A nanobody against an immunity protein 52 domain, one substitution at a time

Our target is an immunity protein 52 domain-containing protein from Burkholderiales, and the sequence shown may be just one domain of it. Immunity proteins typically protect bacteria from toxins. The binder is a nanobody of 119 residues, and numbering simply runs along each chain as shown.

Target sequence: MVAAFHPAVIEASPDGYFEKQVFDDKPGVGWMLYLPKIITQQQVPEAHALIPVPEAGKRQTGTIIVSVTDAPFSVDNPEHVAIANRIEIRLVDQDLLPAYVDI

Starting nanobody: QVKLQESGGGLVQPGESLTLSCAVSVRSLKIKRAGWYRQAPGKQREMVASIKESGSTKYLDSVKGRFTVSRDNTKNTVKLQMNSLKPEDTAIYYCNAVVRFLYLNFLYWGQGTQVTVSS

Predicted complex (target, then binder):
Amino acid sequence: MVAAFHPAVIEASPDGYFEKQVFDDKPGVGWMLYLPKIITQQQVPEAHALIPVPEAGKRQTGTIIVSVTDAPFSVDNPEHVAIANRIEIRLVDQDLLPAYVDI
Amino acid sequence: QVKLQESGGGLVQPGESLTLSCAVSVRSLKIKRAGWYRQAPGKQREMVASIKESGSTKYLDSVKGRFTVSRDNTKNTVKLQMNSLKPEDTAIYYCNAVVRFLYLNFLYWGQGTQVTVSS
């Protein structure tokens, strides 16, 4: 019996962001977070971009949430960390960020 | 292929101890966070304990002082020491881990190990 080929959530971030995320029991955004949900800018206005998955022109099954778009995400930039943190808080407020227990 | 494997479950009497282990099959991968969760019959799965790479830990209030989560310094193993076990601790215990590959973090679950505390 194996836990297999089933990673549930994909986050892209610098190594140090994990210690700065808001919720210890939920994934962080960092630079980018994939969720298997349709997410609109109205729901998460703090995100610099929301990328539909699959690409536009096909039926959307997920969203990549992008915290900052004007530079690579840096854990040493307090503004980048603040943006990622605000997105995490907004996602919880909108009931869009699952806890690890539910993934 | 990344696999998480729990071990150490079993049948014990109240007041006894068990140590659960969770091993990640690929030793070169870094564990950013591991969590222990449990699910008793008819109940929702709940977090019991978690540990980050930094060593920071969190515990369910009902297990504080009795359970200790730790990382094995020989790496890629996370343990849950369960002391002073009570019948209400009876459950299937699962580990999960956030595992890092390059710039990406992935979440994996184990298959669970049964802990039964009888009277």

Now the site. On the target, a strand from Ile10 to Ser13 offers its backbone and some small or greasy side chains. Next to it are Phe18 on a helix and two loop acids, Asp15 and Asp24. Near the chain's end, Tyr100, Val101 and Ile103 add a mostly apolar patch. In the starting model, the binder's CDR1 and CDR2 bring positive charge toward the acids, while CDR3 lies along the strand and reaches the apolar patch.

Nobody has measured binding here: the structures and the outcomes alike come from a prediction model. Each mutant is compared with the incumbent, meaning the best design so far.

1. We begin with Lys52→Arg + Arg100→Gln, in CDR2 and CDR3. Once both are made, the binder is predicted to grip the target far more loosely than the incumbent does, so the starting design stays. Lys52 lies against Phe18 and pairs with Asp24; Arg100 bonds to the backbone of Ser13 and pairs with Asp15. The mutant's placement is too uncertain to read new contacts. Glutamine's missing charge may matter beside Asp15, but the pair can't be separated here.

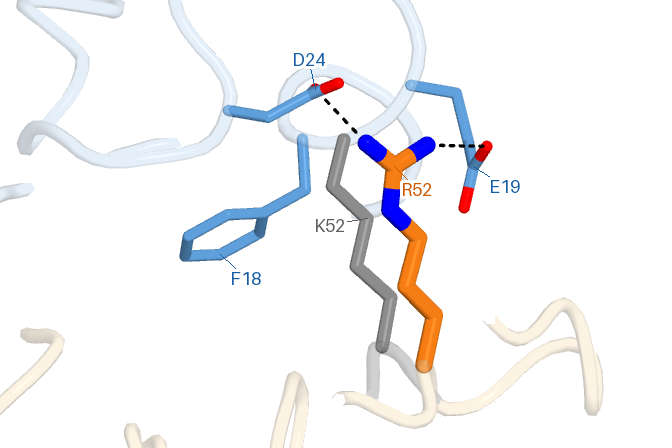
Close-up of Lys52→Arg with target residues Phe18, Glu19 and Asp24 in blue, the old side chain in gray and the new one in orange. In every panel, a dashed line is a polar contact in that particular model; the text follows the consensus of the predictions, so the two can differ.

2. Next is Lys32→Leu, in CDR1. Checked in silico, it looks like a binder upgrade, and it becomes the incumbent. Lys32 touches Phe18 and pairs with Asp15; Leu32 keeps only the Phe18 contact. Elsewhere, Tyr108 gains contact with the target's Phe5, Lys52 loses its packing on Asp24, and the binder's Glu53 no longer sits close to the like-charged Asp15. Apolar leucine probably suits Phe18 well enough to offset the lost salt bridge.

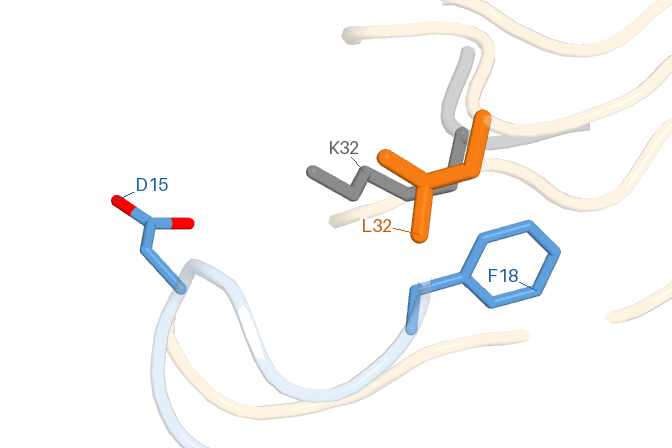
Close-up of Lys32→Leu with target residues Asp15 and Phe18.

3. Now Lys30→Arg + Tyr103→Ile, in CDR1 and CDR3. In simulations of the complex, this mutant is predicted to bind more favorably than the incumbent, and it replaces it. Lys30 only grazes Asp15, whereas Arg30 forms a salt bridge with it. Ile103 keeps the backbone-to-backbone hydrogen bond with Ser13 that Tyr103 makes. Arg100 loses its salt bridge with Asp15, and Tyr108 lets go of Phe5. The firmer charge pairing at position 30 may help, though the two substitutions arrive together.

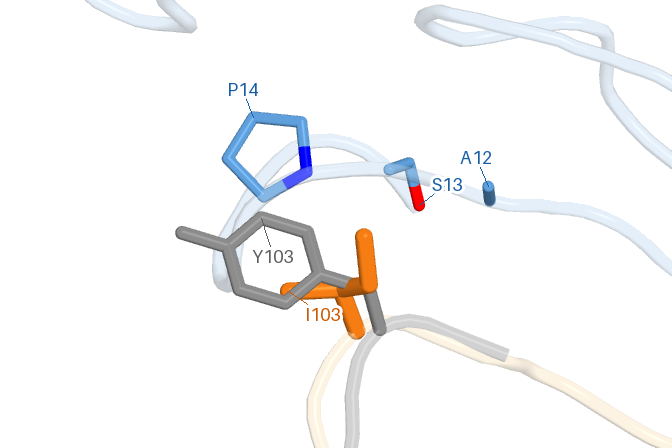
Close-up of Tyr103→Ile with target residues Ala12, Ser13 and Pro14.

4. Lys52→Arg + Arg100→Gln returns, this time on the newer background. Taken on its own merits, this mutant may well bind the target less tightly than the incumbent, by the model's estimate, and it is not kept. Lys52 pairs with both Glu19 and Asp24; Arg52 holds Asp24, packs on Phe18 and bonds to Phe18's backbone. Arg33 and Ser50 gain bonds to Asp24, while Lys58 loses its salt bridge there. At position 100, arginine's bond to the Ser13 backbone gives way to a glancing touch from glutamine, a plausible source of the loss.

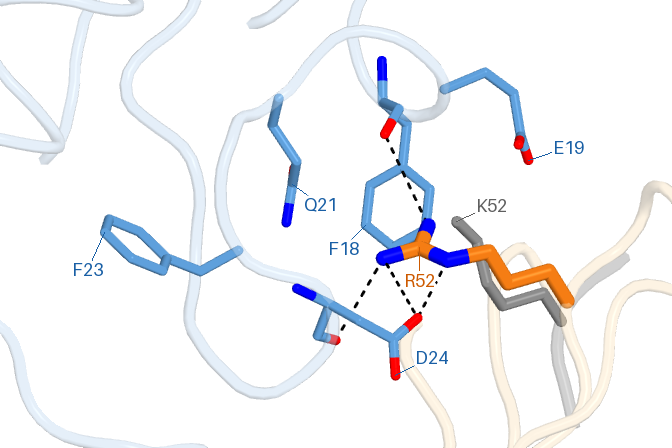
Close-up of Lys52→Arg with target residues Phe18, Glu19, Gln21, Phe23 and Asp24.

5. Here we have Arg30→Ser + Asn105→Gly. Introduced into this binder, the pair is predicted to be a severe setback for binding, and the incumbent stands. Arg30 pairs with Asp15. Asn105, in CDR3, shares a backbone hydrogen bond with Glu11, and its side chain also bonds to and packs against that residue. The model doesn't place the mutant confidently, so its contacts can't be compared. Both new residues are small and uncharged, which may leave the two target acids poorly answered.

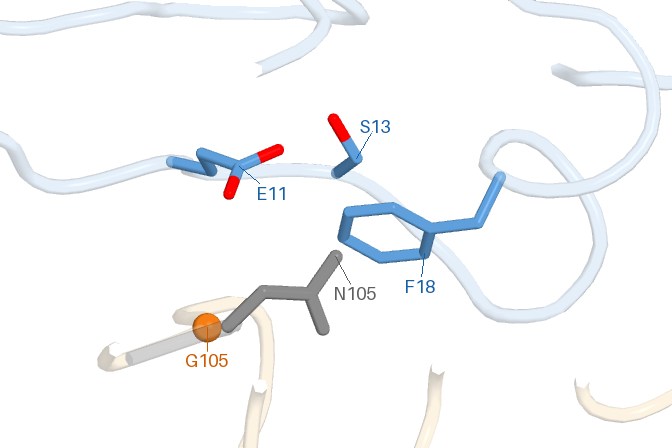
Close-up of Asn105→Gly with target residues Glu11, Ser13 and Phe18.

6. Back to CDR1, plus a CDR2 neighbor: Leu32→Thr + Ser54→Tyr. Once these are made, the binder is predicted to grip the target much more loosely than the incumbent does, and the incumbent is unchanged. Leu32 packs on Phe18, while Ser54 merely brushes Glu19. No reliable arrangement emerges for the mutant. Threonine is smaller and more polar than leucine, probably a poorer partner for Phe18, but the bulky tyrosine could be to blame instead.

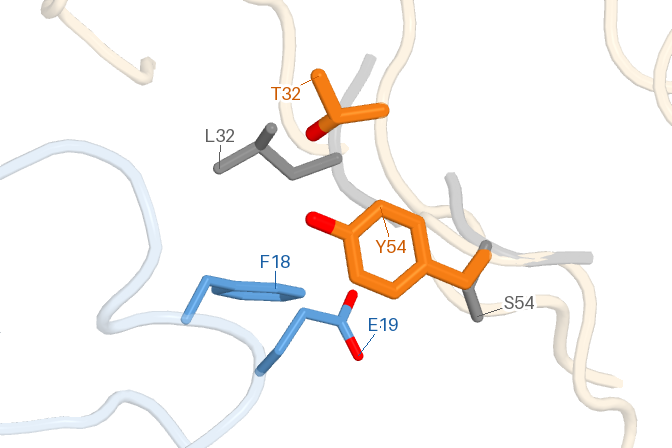
Close-up of Ser54→Tyr and Leu32→Thr, laid onto the earlier design's pose, with target residues Phe18 and Glu19.

7. A single substitution now, Val98→Gly, at the start of CDR3's contact stretch. Checked in silico, it looks like a major binder downgrade, so nothing is carried forward. Val98 packs on Phe18 and Tyr100, two aromatic residues of the target. Glycine has no side chain to fill that space, which likely explains the drop, although the mutant's own pose is too uncertain to confirm it.

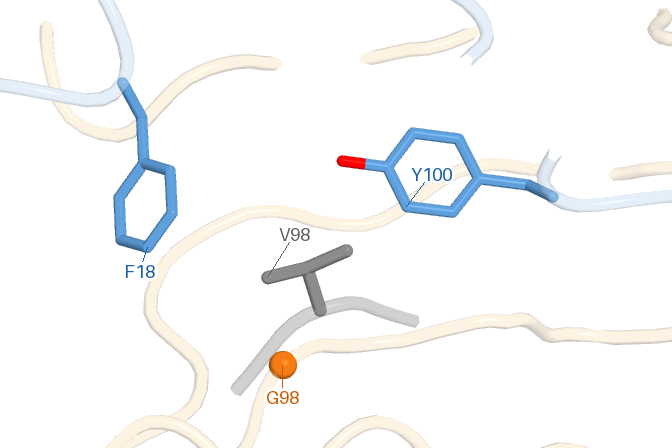
Close-up of Val98→Gly with target residues Phe18 and Tyr100.

8. Consider Leu32→Gln + Asn105→Tyr. In simulations of the complex, this mutant is predicted to bind less favorably than the incumbent, which keeps its place. Gln32 still touches Phe18. Tyr105 retains the backbone bond with Glu11 and spreads over Glu11, Ser13 and Phe18, but loses asparagine's side-chain bond to Glu11. Arg100 trades its bond to the Ser13 backbone for a salt bridge with Asp15, and Ile103 reaches the target's Trp31. Polar glutamine may simply suit Phe18 less well than leucine does; more contacts clearly don't guarantee a better prediction.

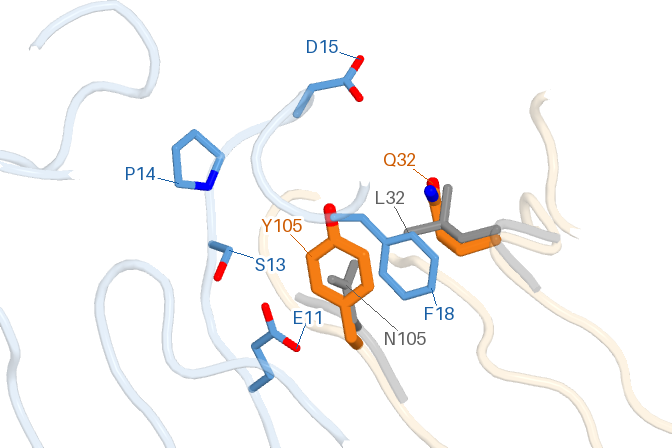
Close-up of Asn105→Tyr and Leu32→Gln with target residues Glu11, Ser13, Pro14, Asp15 and Phe18.

9. The next mutant is Leu32→Val + Asn96→Ser. Taken together, these may well make the binder hold the target far less tightly than the incumbent, the model suggests, and they are dropped. Leu32 packs on Phe18; Asn96, in CDR3, scarcely meets Tyr100. Valine is apolar too, but smaller, so it may cover Phe18 less fully. With no dependable pose, that remains a guess, and serine's share is unknown.

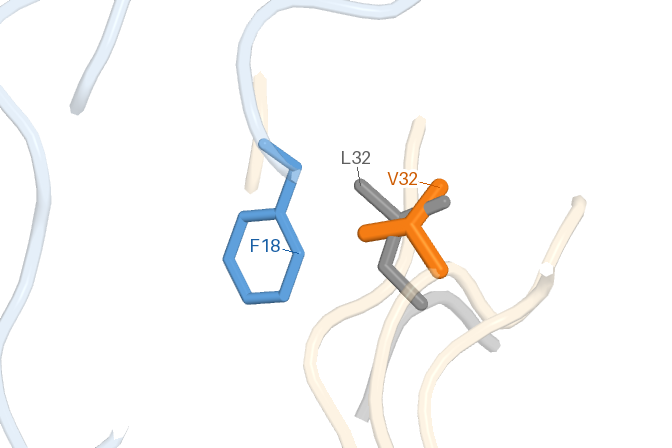
Close-up of Leu32→Val with target residue Phe18.

10. Arg30→Lys + Asn105→Arg comes next. Introduced into this binder, the pair is predicted to be a large setback for binding, and the incumbent remains. Arg30 has its salt bridge with Asp15, and Asn105 its backbone and side-chain bonds with Glu11. Lysine keeps the positive charge at 30, and arginine at 105 would bring one toward Glu11, so charge alone doesn't explain the result. The mutant's contacts aren't resolved well enough to say more.

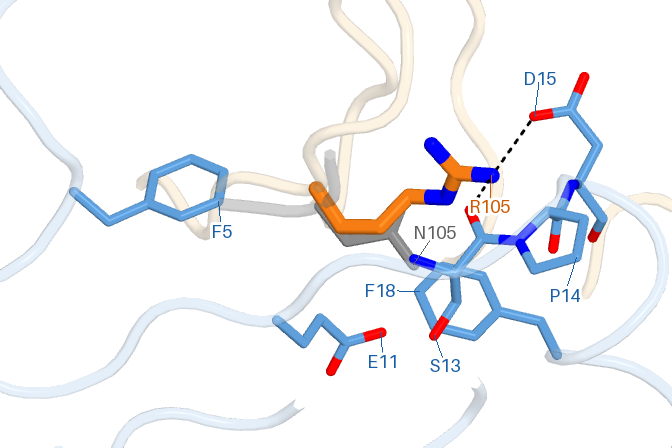
Close-up of Asn105→Arg with target residues Phe5, Glu11, Ser13, Pro14, Asp15 and Phe18.

11. Position 100 again, now by itself: Arg100→Pro. Once it is made, the binder is predicted to grip the target far more loosely than the incumbent does, so we keep the arginine. Arg100 uses its side chain to bond to the Ser13 backbone. Pro100 holds no lasting contact with the target, and a new bond from Ser54 to Glu19 doesn't make up for it. Proline's side chain can neither hydrogen-bond nor carry charge, which probably accounts for much of the loss.

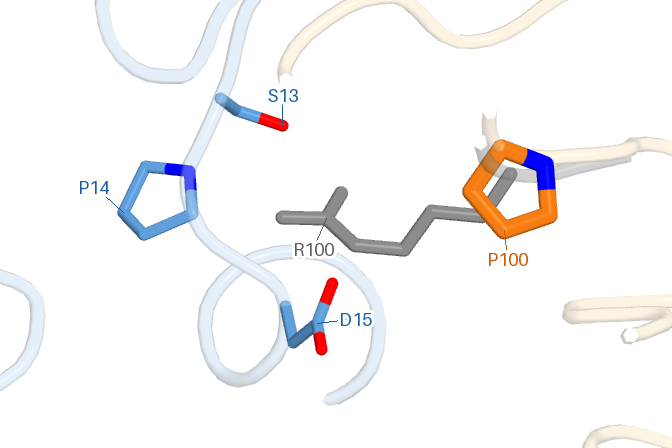
Close-up of Arg100→Pro with target residues Ser13, Pro14 and Asp15.

12. Lys52→Pro + Leu107→Glu touches CDR2 and the far end of CDR3. Checked in silico, it looks like a steep binder downgrade, and the incumbent survives. Lys52 packs on Phe18 and pairs with Glu19 and Asp24; Leu107 packs on Tyr100 and Ile103. The mutant can't be placed with confidence. Its chemistry runs against the site, though: a positive charge disappears near two acids, and a negative one replaces an apolar side chain.

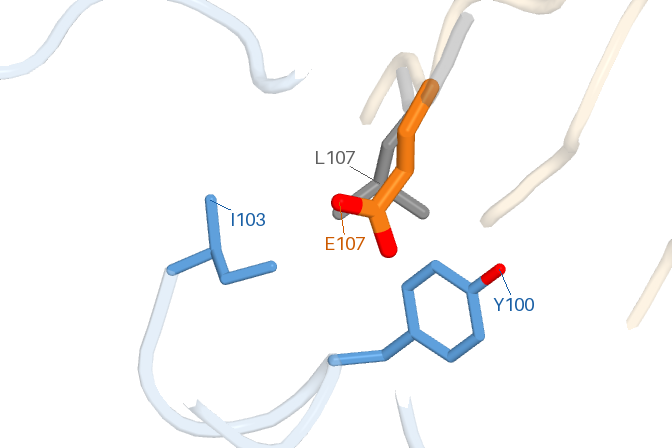
Close-up of Leu107→Glu with target residues Tyr100 and Ile103.

13. Two CDR3 neighbors change in Leu104→Asn + Asn105→Lys. In simulations of the complex, this mutant is predicted to bind far less favorably than the incumbent, and it goes no further. Leu104 packs on Ala12, while Asn105 bonds to Glu11. The new arrangement is unclear. Polar asparagine is likely a poor replacement for leucine against Ala12, but lysine's contribution can't be isolated.

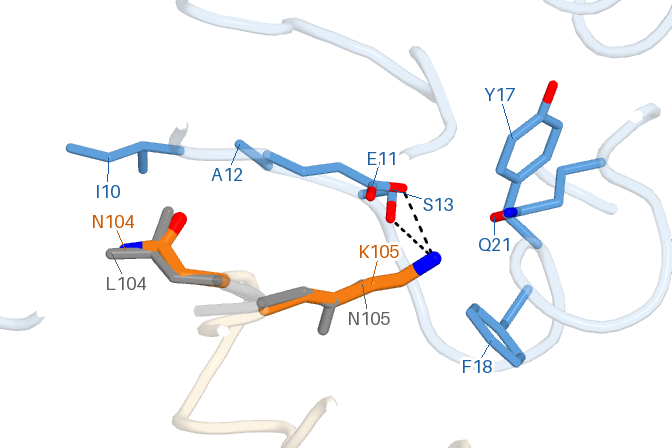
Close-up of Asn105→Lys and Leu104→Asn with target residues Ile10, Glu11, Ala12, Ser13, Tyr17, Phe18 and Gln21.

14. Two leucines change in the next pair, Leu32→Ile + Leu107→Met. Taken as a unit, it may well bind the target far less tightly than the incumbent, according to the model, and the leucines stay. Yet Ile32 still packs on Phe18, and Met107 still packs on Tyr100 and Ile103. The listed contacts don't explain a drop this large, and we shouldn't pretend they do.

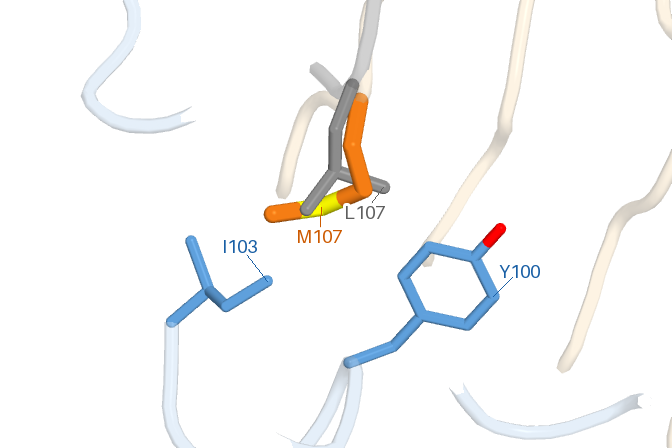
Close-up of Leu107→Met with target residues Tyr100 and Ile103.

15. CDR2 returns with Lys52→Arg + Ser56→Lys. Introduced into this binder, the pair is a predicted improvement for binding and becomes the incumbent. Lys52 packs on Phe18 and pairs with Glu19 and Asp24. Arg52 keeps the packing and the Asp24 salt bridge, adds a bond to Asp24's backbone, and gives up Glu19. Position 56 has no stable target contact before or after. Arginine's extra hydrogen bonding may be what helps, but lysine at 56 can't be ruled out.

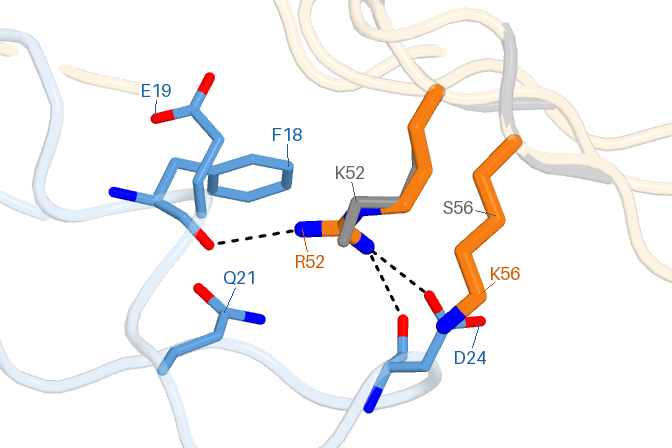
Close-up of Lys52→Arg and Ser56→Lys with target residues Phe18, Glu19, Gln21 and Asp24.

16. The new arginine is replaced in Leu32→Tyr + Arg52→Thr. Once these are made, the binder is predicted to grip the target far more loosely than the incumbent does, and the incumbent holds. Leu32 packs on Phe18, and Arg52 pairs with Asp24 while touching Phe18. The mutant lacks a trustworthy pose. Threonine has no charge to offer Asp24, a likely cost, though tyrosine at 32 may share the blame.

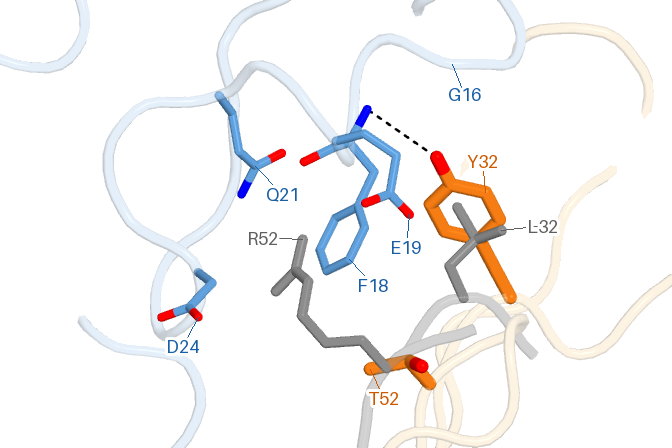
Close-up of Arg52→Thr and Leu32→Tyr with target residues Gly16, Phe18, Glu19, Gln21 and Asp24.

17. Arg100→Gln now appears without a partner. Checked in silico, it looks like a binder downgrade, and the arginine is retained. Arg100 bonds to the Ser13 backbone and packs on Asp15, while Gln100 just skims both residues. Glutamine is shorter and uncharged, which probably weakens its hold here. This also makes glutamine a credible culprit in the earlier pairings with Arg52.

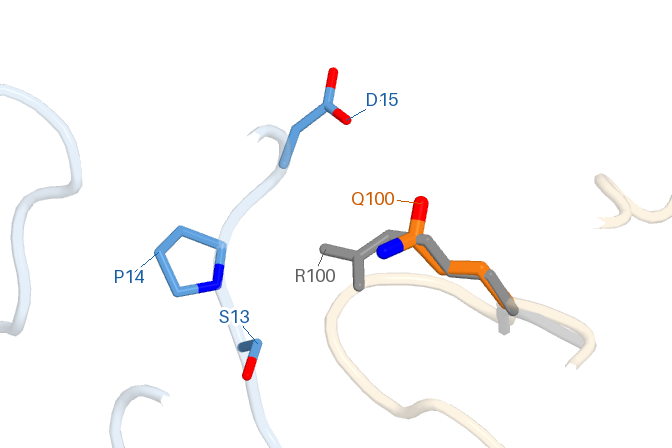
Close-up of Arg100→Gln with target residues Ser13, Pro14 and Asp15.

18. We turn to Leu104→Ile + Phe106→Gln, both in CDR3. In simulations of the complex, this mutant is predicted to bind more favorably than the incumbent, and it takes over. Leu104 packs on Ala12; Ile104 packs on Ala12 and Ile10. Phe106 packs on Ile10, whereas Gln106 has only marginal contact with Ala8, Val9 and Ile10. Trp109 gains a bond to the Ile103 backbone. Ile104's wider apolar contact may compensate for the lost phenylalanine, but the pair isn't separated.

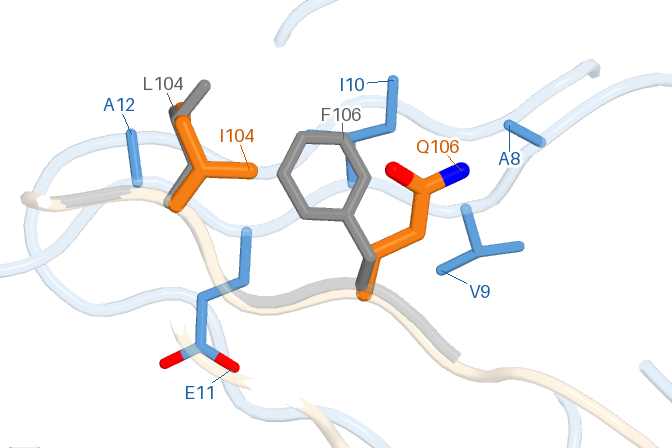
Close-up of Leu104→Ile and Phe106→Gln with target residues Ala8, Val9, Ile10, Glu11 and Ala12.

That last mutant is the overall best, predicted to bind far better than the starting design, with a confidently modelled interface.

Final sequence: QVKLQESGGGLVQPGESLTLSCAVSVRSLRILRAGWYRQAPGKQREMVASIRESGKTKYLDSVKGRFTVSRDNTKNTVKLQMNSLKPEDTAIYYCNAVVRFLIINQLYWGQGTQVTVSS

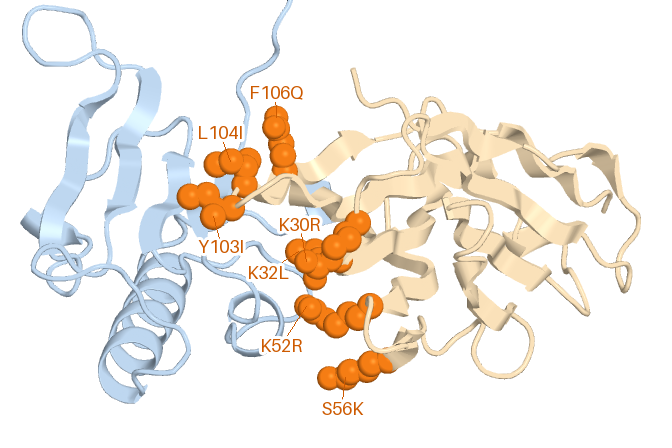
The whole final complex, with the target in pale blue, the binder in pale orange and the side chains that differ from the start as orange spheres.

So what does this target want from a binder? The predictions favor positive charge facing its acids. Arg100 has the clearest support: glutamine and proline each lose ground there as single substitutions. Arg30 faces Asp15, and Arg52 faces Asp24 and Glu19; both look favorable, but each arrived with a partner. Avoid uncharged residues at 52, where proline and threonine appear only in failing pairs.

Around Phe18 and Tyr100, the predictions favor apolar side chains that fit. Val98 should not shrink to glycine. Leucine at 32 improves on lysine by itself, while every later replacement there falls short in company with another change. Leu107 is best left alone, with the same caution. Along the strand, Ile104 looks promising, and Asn105 is worth keeping beside Glu11, since all four of its replacements sit in losing pairs. Ile103 keeps its backbone bond to Ser13, so its side chain may have some freedom.

Arg33, Lys58 and Trp109 also touch the target in the final model, but they were never varied, so their importance is still an open question.